The target is a DUF1284 domain-containing protein from Methanobrevibacter.

Target sequence: MKIKLRGHHLLCLQGFQGYGYNDSFVKNMTYINNLRKSENTTITITNKADDICRCCPNLKNDLCGNEKQNAEIIKMDNEILSKIDNSKEYDALKLFNETKHIFNSKNSVKDICEDCCWHEKCLFYKNLK

Starting nanobody, numbered sequentially: QVQLVESGGGLVQAGGSLRLSCTASGRTISTYNVAWFRQAPGKERDRVSAIIPSGDSTWYHDSVKGRFTISRDNAKNTVYLQMNSLKPEDTAVYYCAAGEFQAPFRETFFDYWGQGTQVTVSS

A model of the two together, with the target as the first chain:
């Protein structure tokens, strides 16, 4: 299986507990969260709308929110992607293990997760030192 | 389209408590993120606390964690900030803000703002 993930979703999937915008979003994110744990899944990274965004109610004209809001989200994606190996495709298990090692403290995700609306429900953020 | 009105500010002694209210009119904010910001004289506006529509996730600036509690009553279209153990450093104009897009609690993601209410904490 081949899936497309934007930068901040590499972190958010690790904290996913079935909370989200609506049932359609949660079903899709659950499906992708299961695929990323498979040995036969490859990932293409992006800073644009990805396979999770496809079911997001905030997606409008390929943007996440308005233009100003979308630019903030892209900035978050680019910050994460700048720390990842510069590859075209990734093995899903290896990529998520790498991101877990790179983003291993609250300070390392400060500009990404500190003010996230989900951080009290997020297993990834709550488990960081 | 959405109007936010803060109330409950005032002058209080250090160690005291105040409860701020933010009431919306025009449209219900039950599906909105709501946040409190504050701006002290000569300083930039800063984040204080925020709450998602369900109330199940909240956020607090480290400087207020343990002292301030945000809550919401969607039936009354109102969000509250309970401020306990107040310090002179908490003196500021407090603003309520609301945004439909559930994203980071940053100013960019809040489309509607109240006029602010003054909180003054004397030593």
């Amino acid at each position: 299986m081949k899936i497309k993930l934007r930068g901040h979703h590499l972190l958010c999937l690790q904290g996913f507990q079935g909370y989200g915008y609506n049932d359609s979003f949660v079903k899709n994110m659950t499906y992708i969260n299961n695929l990323r744990k498979s040995e036969n899944t490859t990932i293409t990274i992006t800073n644009k709308a990805d396979d999770i965004c496809r079911c997001c109610p905030n997606l409008k004209n390929d943007l996440c929110g308005n233009e100003k809001q979308n630019a903030e989200i892209i900035k978050m994606d680019n910050e994460i992607l700048s720390k990842i190996d510069n590859s075209k495709e990734y093995d899903a298990l290896k990529l998520f293990n790498e991101t877990k090692h790179i983003f291993n403290s609250k300070n390392s995700v400060k500009d990404i997760c500190e003010d996230c609306c989900w951080h009290e429900k997020c297993l990834f953020y709550k488990n960081l030192k | 389209q959405v109007q936010l009105v803060e109330s409950g500010g005032g002058l209080v002694q250090a160690g005291g408590s105040l409860r701020l209210s933010c009431t919306a009119s025009g449209r219900t904010i039950s599906t909105y993120n709501v946040a409190w910001f504050r701006q002290a004289p000569g300083k930039e506006r800063d984040r204080v606390s925020a709450i998602i529509p369900s109330g199940d996730s909240t956020w607090y600036h480290d400087s207020v964690k343990g002292r301030f509690t945000i809550s919401r009553d969607n039936a009354k279209n109102t969000v509250y900030l309970q401020m306990n153990s107040l310090k002179p450093e908490d003196t500021a104009v407090y603003y309520c803000a609301a945004g439909e897009f559930q994203a980071p609690f940053r100013e960019t993601f809040f489309d509607y703002w109240g006029q602010g209410t003054q909180v003054t904490v004397s030593s």

All structures and changes in binding described here are predictions, not measurements.

## Mutant 1: T108Y

In the binder's CDR3 loop, T108 lies against target K68, Q69 and E72, hydrogen-bonding to Q69 and E72. It would seem that T108Y leaves predicted affinity lower. No reliable pose emerges, perhaps because the ring crowds this surface. The starting design remains the current lead.

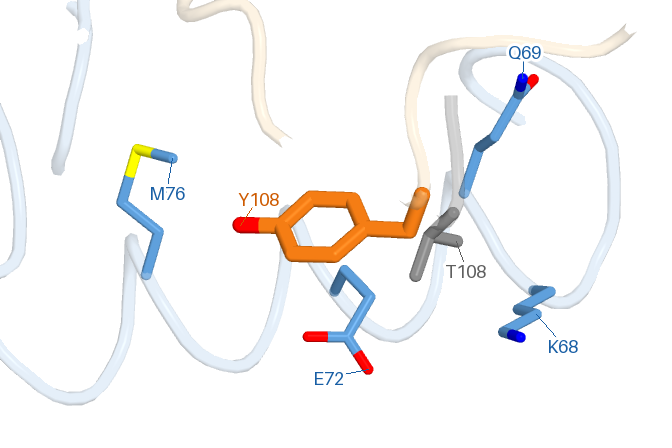
T108Y beside target K68, Q69 and E72, with the old side chain gray, the new one orange and target residues blue. Dashes in these pictures mark polar contacts in a single prediction; the discussion ignores those that don't recur across predictions.

## Mutant 2: A103T, R106A, F109Y

In CDR3, A103 grazes target C117, R106 forms salt bridges with target E72 and D115, and F109 covers target Q69, E72 and I73. Think of these mutations as a large downgrade to predicted binding. The complex cannot be modelled confidently. Losing the arginine's charge is a plausible cause, though not separable from the other changes.

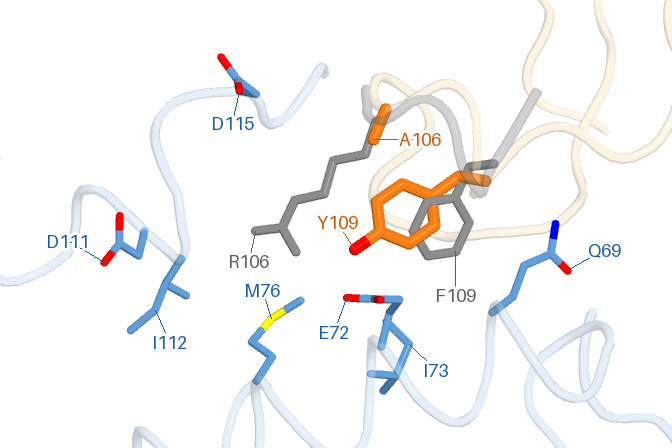
F109Y and R106A near target Q69, E72, I73 and D115.

## Mutant 3: I52L, S57W, T58H

In CDR2, I52 rests on target W118, S57 hydrogen-bonds to the backbone of target C117, and T58 skims target H119 and E120. Grafting these mutations onto the current lead loosens its predicted grip. The binder's placement becomes uncertain, possibly because of the added bulk.

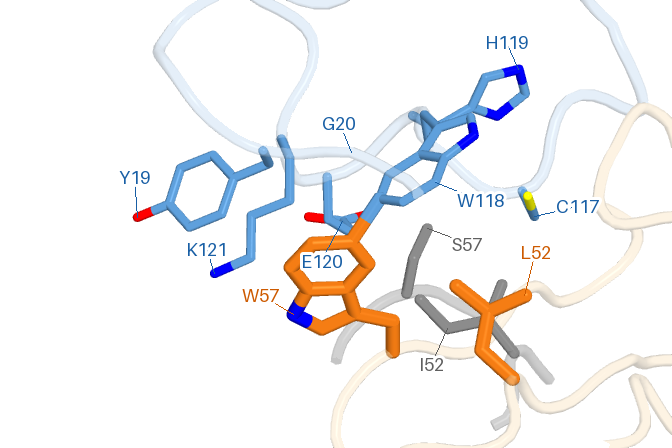
S57W and I52L near target C117, W118 and H119.

## Mutant 4: F101N

F101 in CDR3 leans on target loop residues N58 and C64. Once F101N is made, the predicted interaction is strengthened, and this mutant becomes the current lead.

N101 lies against target Y21, and its backbone hydrogen-bonds to N58. Binder Q102 also gains contact with N58, and the binder's A103 backbone bonds to Y21. The smaller, polar side chain probably lets this whole stretch settle closer.

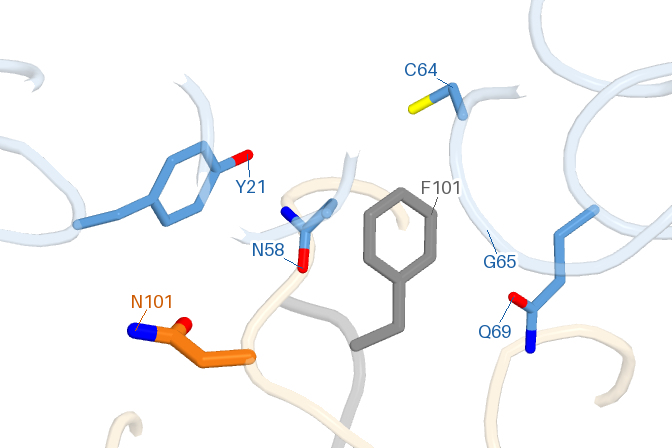
F101N among target Y21, N58 and C64.

## Mutant 5: F105S, R106N, D111H

In CDR3, F105 shares a backbone hydrogen bond with target D115 and touches target C117, while R106 bridges target E72 and D115. The binder's D111 brushes target N66 and Q69. This combination would seem to leave predicted affinity far lower. There is no dependable pose, but asparagine's inability to form R106's salt bridges may contribute.

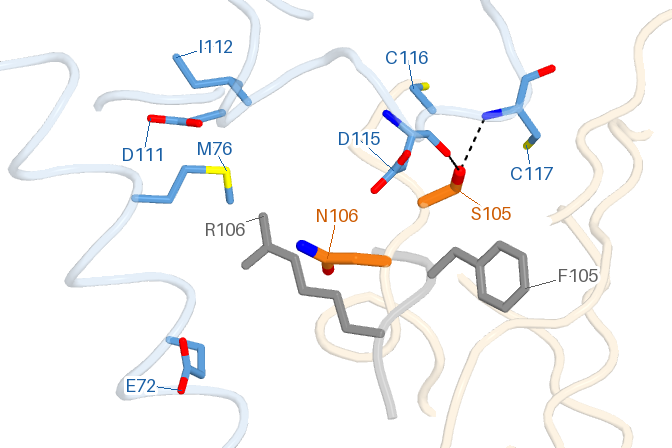
F105S and R106N near target E72, D115 and C117.

## Mutant 6: N101G, F105L, D111G

Binder N101 contacts target Y21 and N58, binder F105 meets target D115 and C117, and binder D111 sits at the interface's edge. Think of this set as a major downgrade to computed binding. No clear binding mode results; the glycines may make CDR3 too flexible.

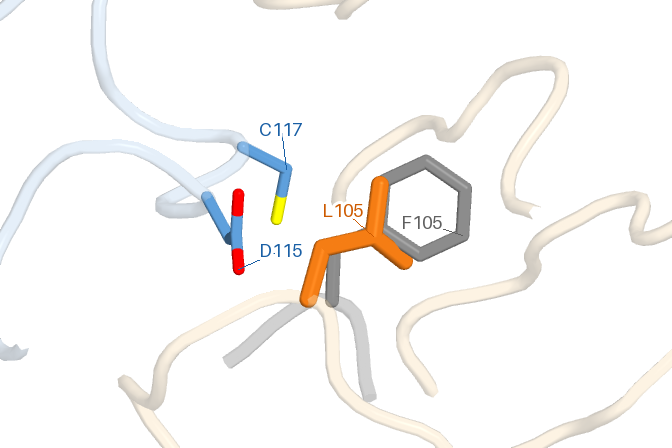
F105L beside target D115 and C117.

## Mutant 7: S57G, N101L, D111H

Binder S57 bonds to target C117, binder N101 meets target Y21 and N58, and binder D111 hardly reaches target N66 and Q69. Grafting these mutations onto the current lead greatly loosens its modelled grip. The pose is unresolved. Leucine may suit the polar surroundings of position 101 poorly, as phenylalanine apparently does.

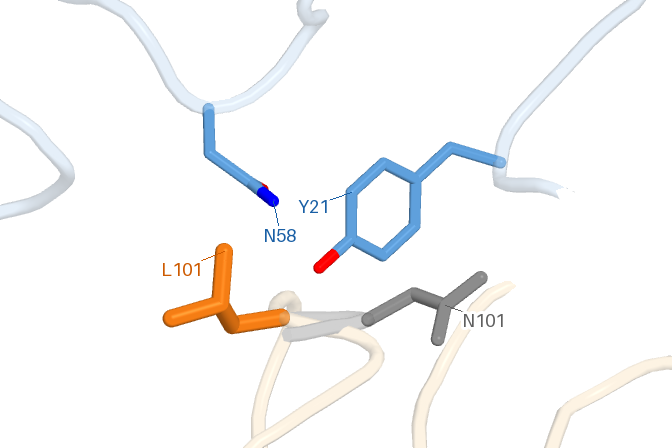
N101L laid onto the current lead's pose, beside target Y21 and N58.

## Mutant 8: T58S, R106N, T108I

In the current lead, T58 hydrogen-bonds to target E120, R106 pairs with target E72 and D115, and T108 bonds to target Q69 and E72. Once these mutations are made, the predicted interaction is severely undermined. Although no trustworthy pose is available, removing both a positive charge and a hydroxyl beside acidic E72 is a likely cost.

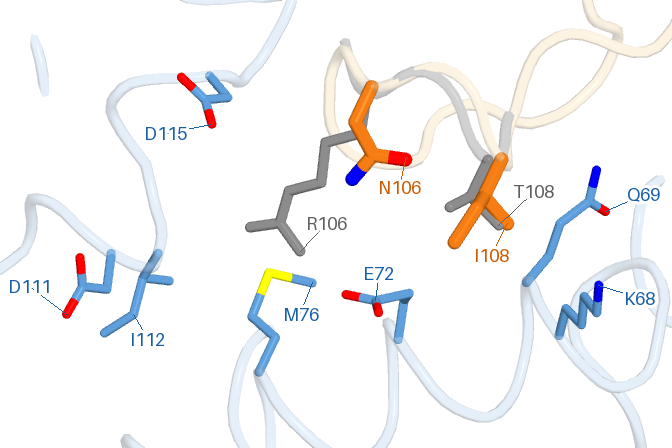
T108I and R106N near target Q69, E72 and D115.

## Mutant 9: A103F, P104N, T108S

In CDR3, the A103 backbone bonds to target Y21 and C117, P104 touches target I73, and T108 lies along target K68, Q69 and E72. It would seem that these mutations leave predicted affinity much higher. All three enter the current lead.

F103 nestles against target helix residues H8, I73 and M76, N104 meets target D115, and S108 keeps the threonine's hydrogen bonds. Binder N101 gains contacts with target N58, C64 and G65, although binder W59 loses its bond to target E114. Burying an aromatic ring on a largely hydrophobic patch could explain the gain, but no mutation can be credited alone.

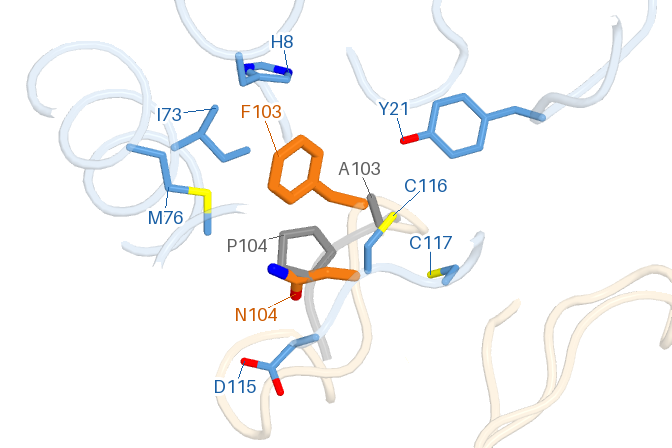
A103F and P104N near target H8, I73, M76 and D115.

## Mutant 10: N104V

N104 in CDR3 sits against target D115. Think of N104V as a steep downgrade to predicted binding. V104 forms a backbone hydrogen bond with D115 and touches target C117, so the contacts do not explain the loss. Valine branches close to the backbone and may disfavor the shape this loop needs.

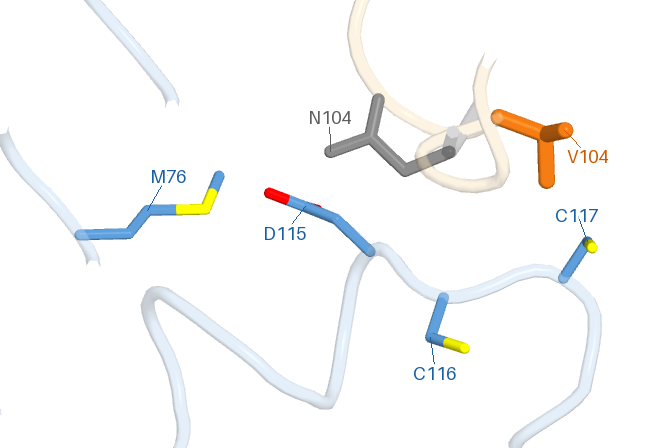
N104V beside target D115 and C117.

## Mutant 11: S57I, N104S, F105L

Binder S57 bonds to target C117, binder N104 touches target D115, and binder F105 contacts both. Grafting these mutations onto the current lead improves its predicted grip, and they are carried forward.

I57 takes over contact with target W118 from binder I52, while S104 only grazes D115. L105 keeps the backbone bond to D115 and the contact with C117, suggesting that a ring is unnecessary there. Binder D111 gains a hydrogen bond to target N66. Hydrophobic isoleucine against tryptophan may help, though its share is unknown.

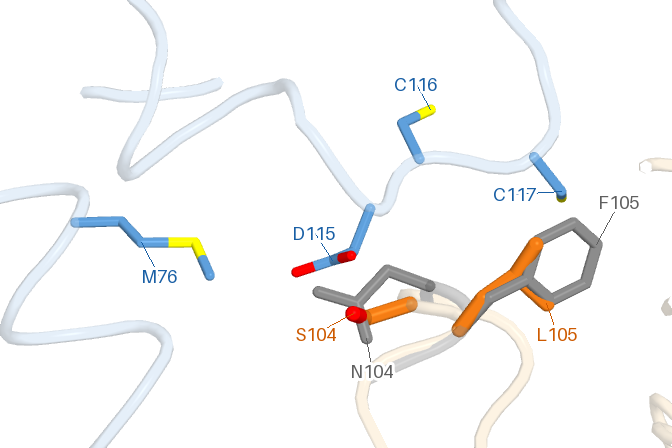
F105L and N104S near target D115 and C117.

## Mutant 12: I57E, N101Q, R106W

Binder I57 rests on target W118, binder N101 now hydrogen-bonds to target N58, C64 and Q69, and binder R106 bridges target E72 and D115. Once all three are replaced, the computed interaction is badly undermined, leaving no convincing pose. Tryptophan cannot supply arginine's charge, and glutamine may be too long to reproduce asparagine's bonds.

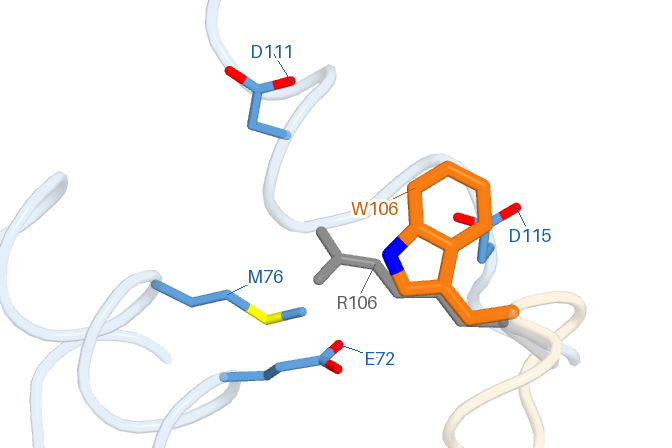
R106W laid onto the current lead's pose, near target E72, M76, D111 and D115.

## Mutant 13: F109S

F109 in CDR3 covers target helix residues Q69, E72 and I73. F109S would seem to leave predicted affinity far lower. S109 makes only a backbone hydrogen bond to Q69, the binder shifts, and its N101 loses contacts with target C64, G65 and Q69. The ring probably both buries surface and positions the rest of the loop.

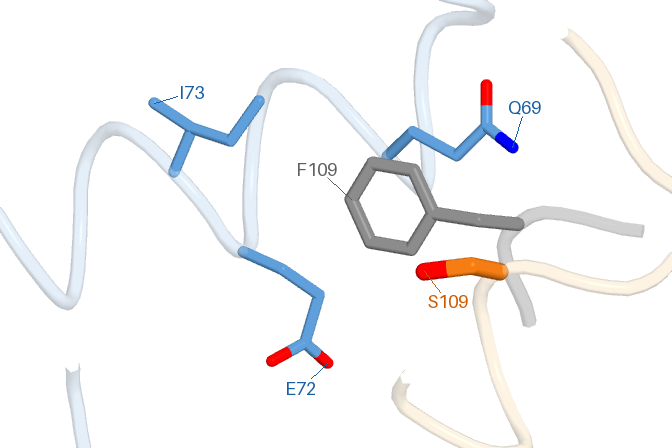
F109S beside target Q69, E72 and I73.

## Mutant 14: N101Y, F103I, S104A

In CDR3, N101 bonds to target N58, C64 and Q69, F103 covers target H8, I73 and M76, and S104 skims target D115. Think of these mutations as a large downgrade to expected binding. The binder cannot be placed reliably. Tyrosine may overfill the asparagine's site, while isoleucine may cover less of the patch beneath F103.

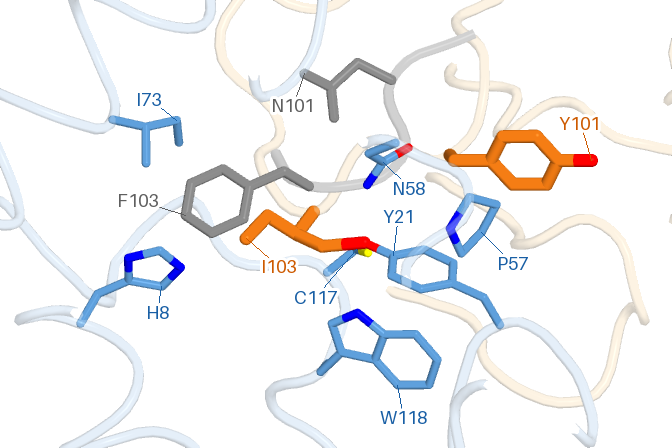
N101Y and F103I near target H8, Y21, N58 and I73.

## Mutant 15: F103L, L105I, S108P

In CDR3, F103 sits on target H8, I73 and M76, L105 meets target D115 and C117, and S108 bonds to target Q69 and E72. Grafting this set onto the current lead sharply loosens its predicted grip.

L103 still reaches I73 but misses H8 and M76, I105 retains the leucine's contacts, and P108 lacks the hydrogen bond to E72. Binder N101 also loses target C64 and G65. These losses apparently outweigh gains such as a salt bridge from framework R47 to target E114.

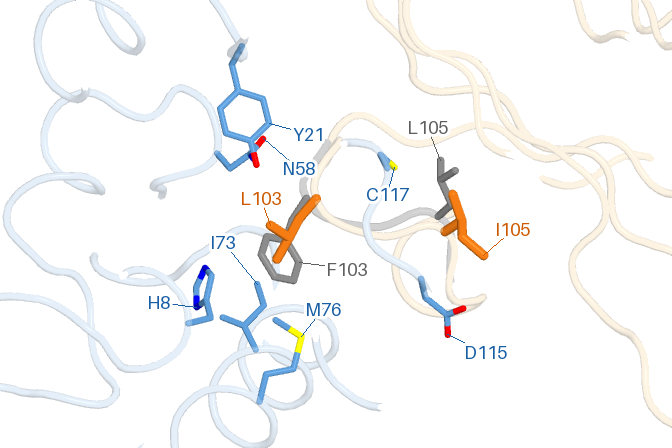
F103L and L105I near target H8, I73, M76 and D115.

## Mutant 16: F103Y, S104T, F109L

Binder F103 and F109 both touch target I73, while binder S104 brushes target D115. Once these mutations are made, the modelled interaction is strongly undermined.

Y103 keeps the ring's contacts and adds others, but L109 misses I73, the pose moves, and binder N101 loses contacts with target N58, C64 and G65. Ring loss at 109 echoes F109S, and threonine branches like the valine of N104V, so either could contribute.

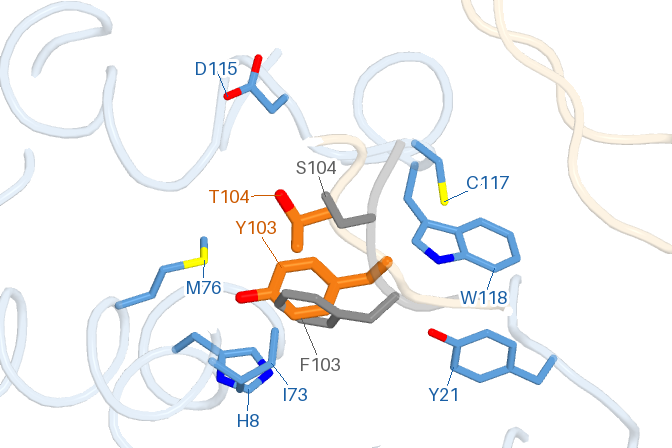
F103Y and S104T near target H8, I73, M76 and D115.

## What the predictions favor

The best design is mutant 11, predicted to bind far better than the start, with a confidently modelled interface. It carries S57I, F101N, A103F, P104S, F105L and T108S.

Final sequence: QVQLVESGGGLVQAGGSLRLSCTASGRTISTYNVAWFRQAPGKERDRVSAIIPSGDITWYHDSVKGRFTISRDNAKNTVYLQMNSLKPEDTAVYYCAAGENQFSLRESFFDYWGQGTQVTVSS

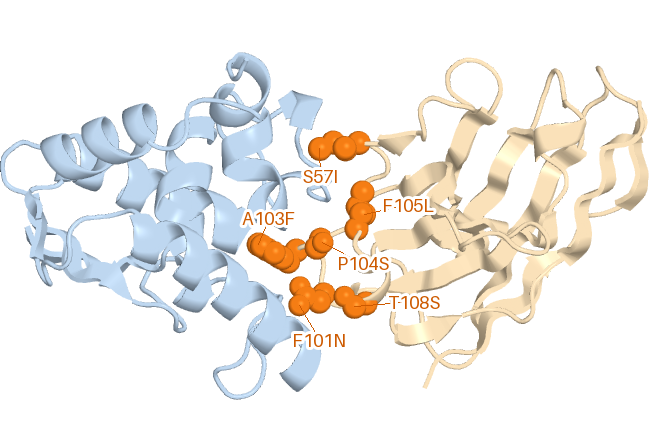
The final complex, with the target pale blue, the binder pale orange and side chains that differ from the start as orange spheres.

The predictions favor an interface carried by CDR3. They prefer asparagine at 101 to bond with target N58, C64 and Q69, phenylalanines at 103 and 109 around target I73, and a small hydroxyl side chain at 108 for target E72. Arginine at 106 pairs with target E72 and D115, and every mutant replacing it fares much worse, though none changes it alone. Binder L105 and framework R47 also engage target D115, while hydrophobic I57 in CDR2 meets target W118.

The clearest changes to avoid are tyrosine at 108, valine at 104 and serine at 109, each of which lowers predicted binding by itself. More tentatively, the predictions favor keeping 101 compact and polar, 103 aromatic, and 104 small, polar and unbranched near the backbone.